Interviewer: The target is a bacterial antibiotic biosynthesis monooxygenase: MFGLIGHITVQPGRRAELAAILLEGSDALPGCMSYVVAEDVADADGLWVTEVWTDQAAHRASLELPEVQASIARGRPLIVEFDQFHETRPLQVGSA

The starting design is a 72-residue minibinder: MSKIVRMFLQLMKLYGTEYEEEFNKILEDFEKYAKENGLDGDSFSVFAEFVEENYPDYYDEIMDMFFYAIFS

Designer: All structures and binding effects here are computed predictions, not experimental measurements.

Interviewer: Does F67Y with I70V hurt or help the binder?

Designer: It is predicted to help. Both sit in helix 4. The tyrosine keeps the old ring's contacts with target I72, R76 and I79 and adds F82. The shorter valine trades target I8 for V49, keeping F82 and a backbone hydrogen bond to Y35. Although binder D60 loses its salt bridge to target R76, this mutant becomes the parent, the design that further substitutions build on.

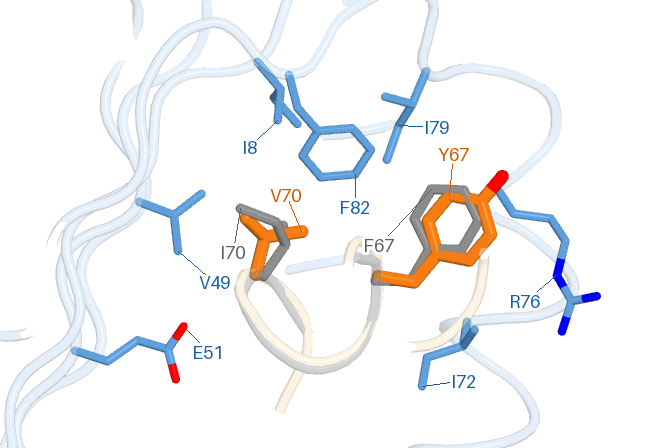
F67Y and I70V, with old side chains gray, new ones orange and target residues, including I8, V49, R76 and F82, blue. The close-ups each come from a single predicted structure, whose polar contacts are dashed; some don't hold up in repeat predictions, and the text doesn't count them.

Interviewer: Will the target be bound less tightly after A69I and F71Y?

Designer: Yes, far less tightly in the prediction, with no reliable pose. In the parent, A69 lies against target F85, and F71, in the tail, sits among target L22, S71, I72, G75 and I79. Isoleucine may crowd the first site, or a hydroxyl may suit the largely nonpolar second site poorly.

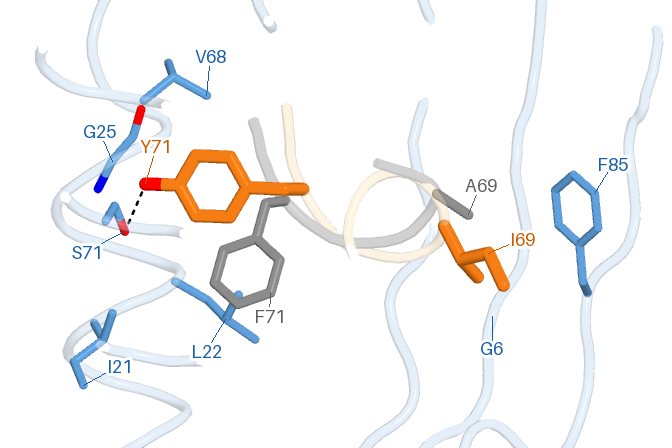
A69I and F71Y with target L22, S71 and F85.

Interviewer: Is Y67F with S72W worth it?

Designer: Probably not; binding is predicted to fall sharply. Reverting position 67 drops target I72. The binder's terminal tryptophan keeps serine's contacts with target Y35 and W53 and adds a hydrogen bond to Y35. Binder D60 regains its salt bridge, but binder Y15 loses its hydrogen bond to target H59, which may matter more.

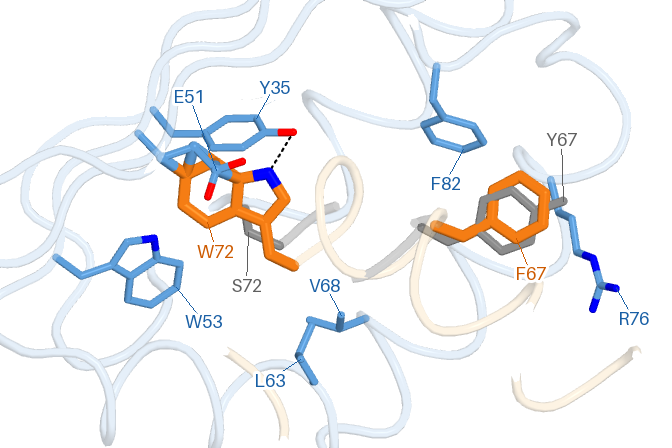
S72W and Y67F with target Y35, W53, R76 and F82.

Interviewer: What's the binding verdict on S43R and S72L?

Designer: Unfavorable: much weaker predicted binding. In the loop before helix 3, arginine replaces a hydrogen bond to target E81 with a salt bridge. Leucine reaches beyond target Y35 and W53 to H59, L63 and V68. Binder Y15 again loses its bond to H59, so the tail may be disturbing an existing interaction.

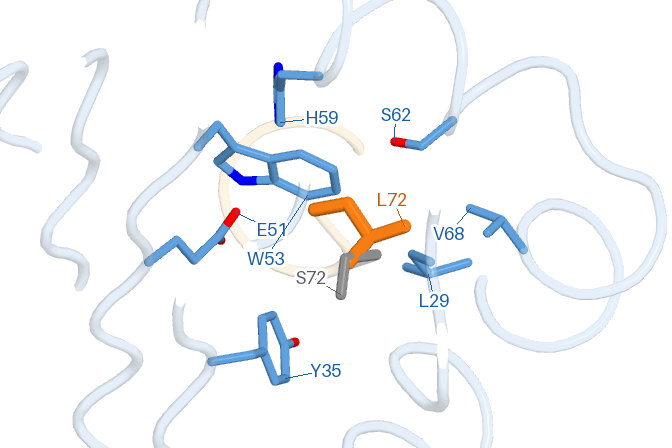
S72L with target Y35, W53, H59 and V68.

Interviewer: Do D64N and A69S hurt or help?

Designer: They help, by the prediction, and both enter the parent. In helix 4, asparagine gives up the salt bridge to target R76 and only grazes I72, while serine rests on target F85 as alanine did. That bridge looks dispensable, but the contacts don't explain the gain.

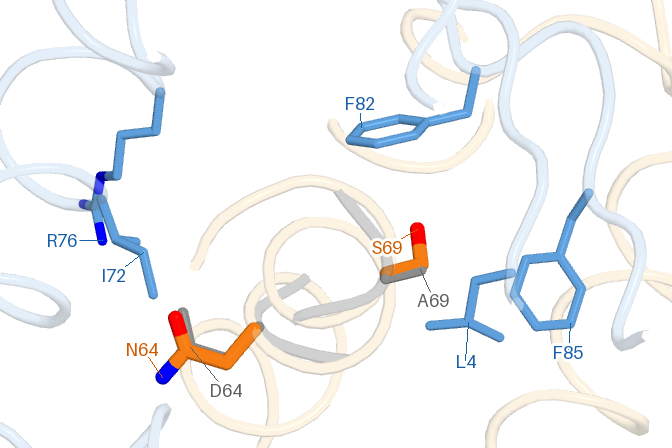
A69S and D64N with target I72, R76 and F85.

Interviewer: Is binding looser after Y15F, F44Q and S72A?

Designer: Yes, it is expected to be much looser. Without its hydroxyl, binder residue 15 cannot hydrogen-bond to target H59 as before, and it leaves L63. Glutamine at the start of helix 3 keeps target F82 but loses E81, as does binder S43. Alanine moves off target Y35, gaining V68 and backbone bonds to H59 and S62. Any of the three could be responsible.

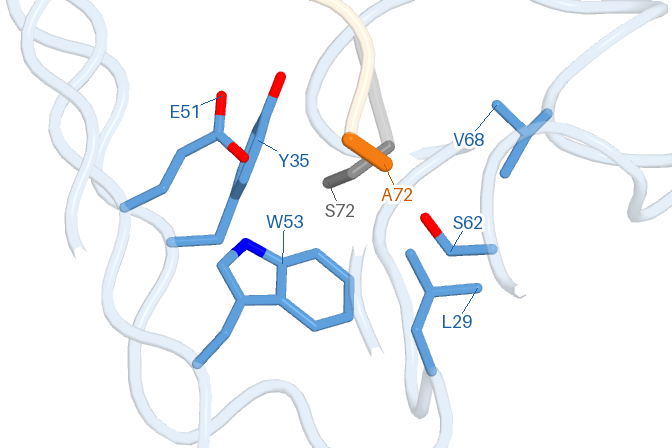
S72A with target Y35, W53, S62 and V68.

Interviewer: Are L14I, F23I and M63T worth making?

Designer: Probably, yes. A gain is predicted, and all three carry forward. In helix 1, isoleucine keeps leucine's backbone bonds to target Q56 and R60 and its contact with F85, while exchanging packing against F2 and Q56 for E87. Binder positions 23 and 63 have no persistent target contact on either side of this change, so the source of the gain is unclear.

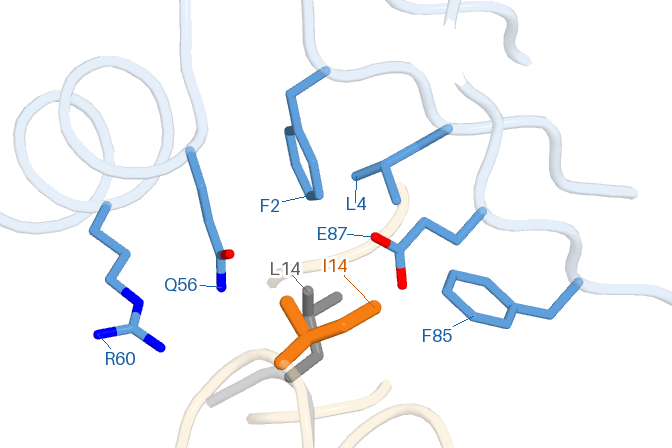
L14I with target F2, Q56, R60, F85 and E87.

Interviewer: What's the verdict on I14N with V70F?

Designer: Unfavorable: far weaker computed binding. Asparagine adds a hydrogen bond to target Q56 but stops covering F85 and E87. Phenylalanine reaches target G6, H7 and I8 as well as valine's partners, while binder Y15 loses its bond to H59. Lost nonpolar cover, or a large ring wedged against the target's sheet, could explain it.

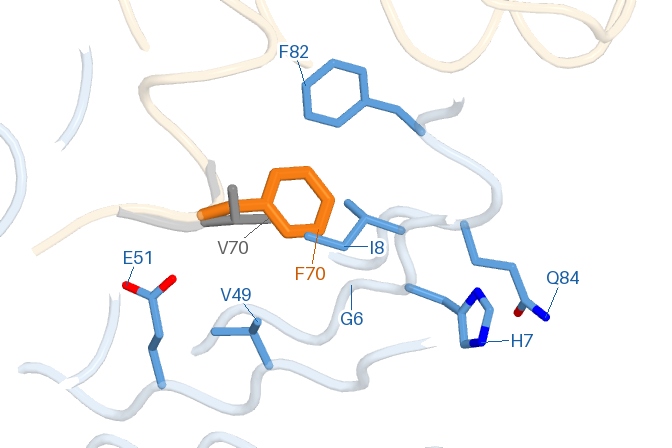
V70F with target G6, H7, I8, V49 and F82.

Interviewer: Do L11K, L27A and N54K help or hurt?

Designer: They hurt predicted binding badly. Binder residue 11 still touches target F85, but now brings a charge near that ring. Binder positions 27 and 54 make no lasting target contact either way. The contacts explain little, though trimming L27 might weaken the binder's own helical packing.

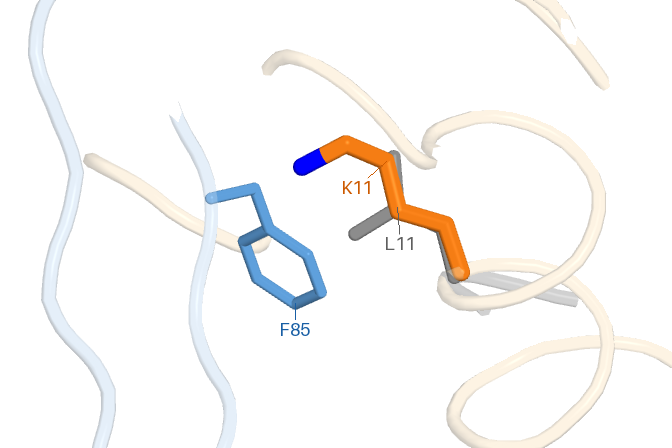
L11K with target F85.

Interviewer: Will the target be held less tightly with Q10V and Y15V?

Designer: Yes, far less, in a prediction that cannot place the binder with confidence. In the parent's helix 1, Q10 lies on target F85 and Y15 meets target H59 and L63. Valine is shorter, has no hydroxyl and favors helices less, so both reach and helix stability may suffer.

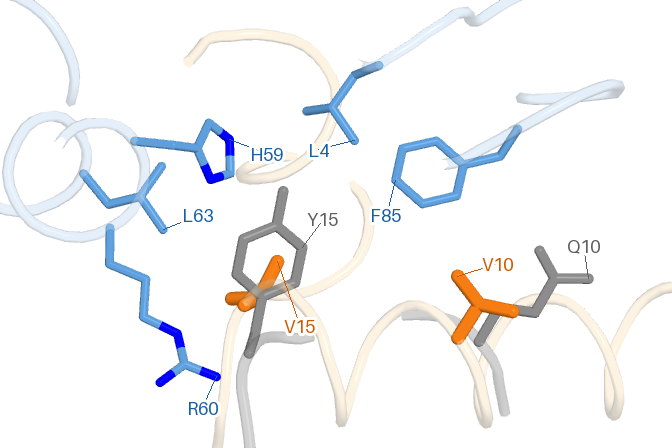
Y15V and Q10V with target H59, L63 and F85.

Interviewer: How about D42R and F66W, worth it?

Designer: Probably not; a steep fall is predicted, with no dependable pose. Binder D42 is a loop residue without a steady target partner, while F66 in helix 4 leans on target F82. The larger indole may not fit there, though the charge reversal could also contribute.

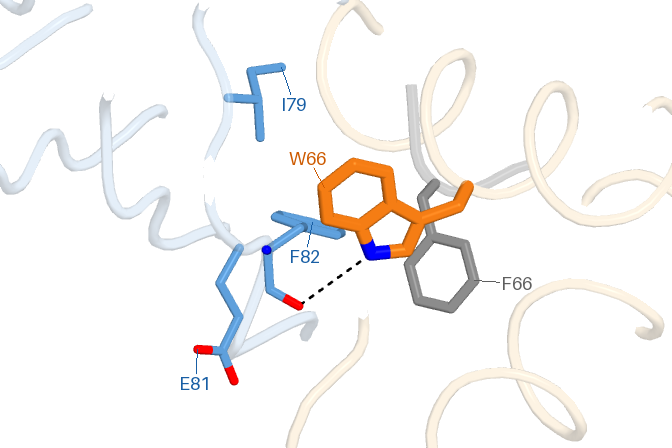
F66W with target I79, E81 and F82.

Interviewer: What's the binding verdict on I4V and S72Y?

Designer: Unfavorable: weaker modelled binding. Valine loses a faint contact from helix 1 to target F82. Tyrosine keeps target Y35 and W53, extends toward L29 and V68, and hydrogen-bonds to the backbone of I21, L22 and G25. These contacts don't explain the loss; a fuller pocket evidently guarantees nothing.

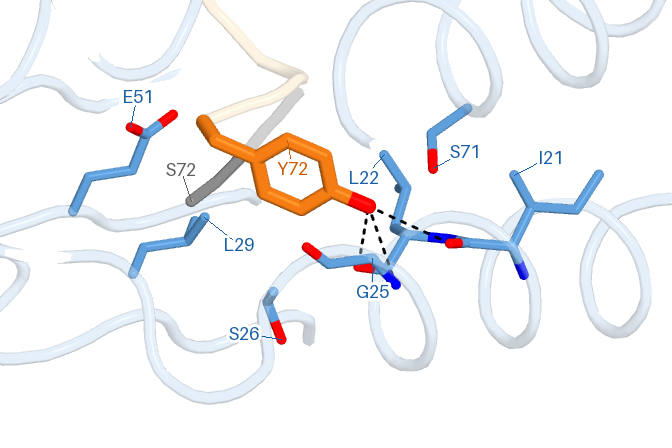
S72Y with target I21, L22, G25 and L29.

Interviewer: Does F44L with S69F hurt or help?

Designer: It is predicted to hurt greatly, leaving the pose uncertain. The parent's F44 lies against target E81 and F82, and its S69 against target F85. Leucine removes an aromatic face, while phenylalanine may overfill position 69, as suspected for isoleucine.

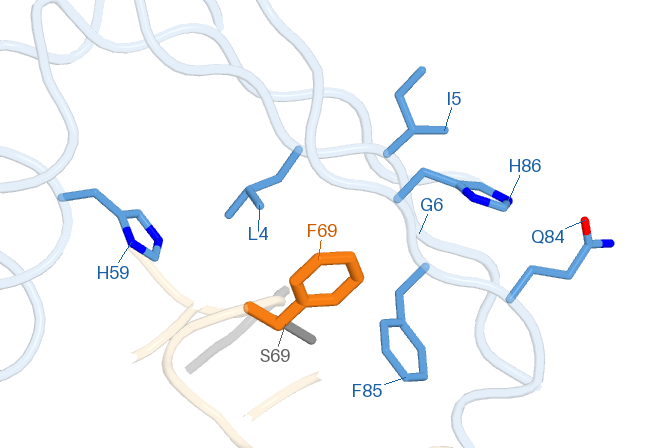
S69F with target L4, G6, Q84 and F85.

Interviewer: Is the hold weaker after Y15I and F71I?

Designer: Yes, much weaker as computed, and no trustworthy arrangement emerges. One substitution removes the hydroxyl that bonds to target H59, the other the ring lodged among target L22, I72 and I79. I infer that being hydrophobic is not enough at one or both sites.

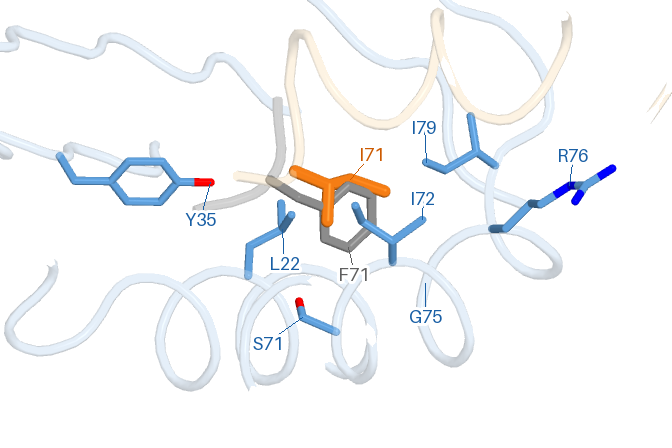
F71I with target L22, I72, G75 and I79.

Interviewer: Would Y15F with S43H be worthwhile?

Designer: Probably not; binding is predicted to fall. Phenylalanine stays against target H59 and L63 and gains a backbone bond to R60, but lacks the hydrogen bond to H59. Histidine touches target E81 without serine's hydrogen bond, and binder S45 trades a bond to the backbone of target V80 for a backbone bond to E81. Either missing hydroxyl could matter.

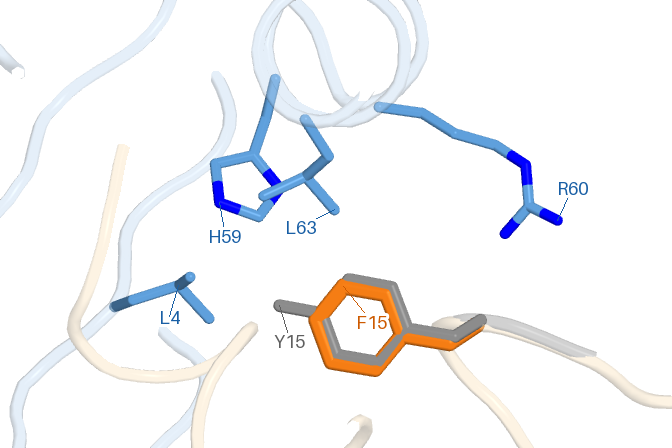
Y15F with target H59, R60 and L63.

Interviewer: What's the verdict on I14R and Y15L?

Designer: Unfavorable: much weaker binding is expected. Arginine forms a salt bridge with target E87 but loses F85 and the backbone bond to R60. Leucine only brushes target H59, R60 and L63. The new charge pair apparently cannot replace what the old residues supply.

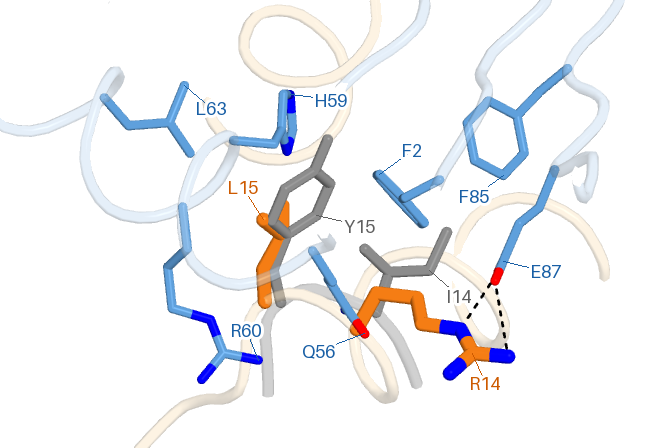
I14R and Y15L with target Q56, H59, L63 and E87.

Interviewer: Do I14E, S69R and V70F hurt or help?

Designer: They hurt severely in the prediction, and no convincing pose remains. Two charges replace binder residues that touch target F85, and a large ring replaces the valine against target V49 and F82. Crowding and buried charge are both plausible causes.

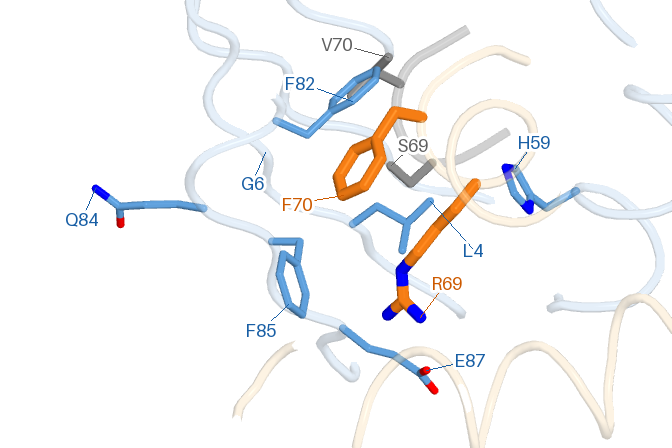
V70F and S69R with target G6, F82 and F85.

Interviewer: Which design comes out best?

Designer: The parent carrying L14I, F23I, M63T, D64N, F67Y, A69S and I70V. It has a confidently modelled interface and is predicted to bind far better than the start. Its sequence is: MSKIVRMFLQLMKIYGTEYEEEINKILEDFEKYAKENGLDGDSFSVFAEFVEENYPDYYDEITNMFYYSVFS

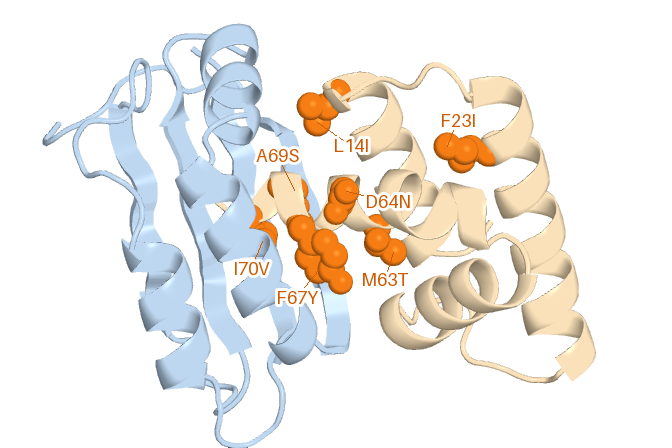
The final complex, with the target pale blue, the binder pale orange and side chains that differ from the start as orange spheres.

Interviewer: So what does this target want from a binder?

Designer: The predictions favor uncharged cover for two rings on the target's sheet. Binder M7, Q10, L11, I14 and S69 surround target F85, while binder M7, F44, F66, Y67 and V70 meet target F82. The binder's aromatic Y67, Y68 and F71 engage the helical surface around target I72.

They also favor well-placed hydroxyls: binder S43 and S45 toward target E81, and especially binder Y15 toward target H59. Every mutant that replaces Y15 or loses that bond fares worse.

Elsewhere in the binder, they favor an aliphatic residue at 14, alanine or serine at 69, a compact aliphatic residue at 70, and serine at 72, where both smaller and larger replacements appear only in poorer mutants. They argue against bulk at 69 and 70, charges beside target F85, and trading packing for salt bridges. Since the substitutions always come in groups, each preference for a single position remains an inference.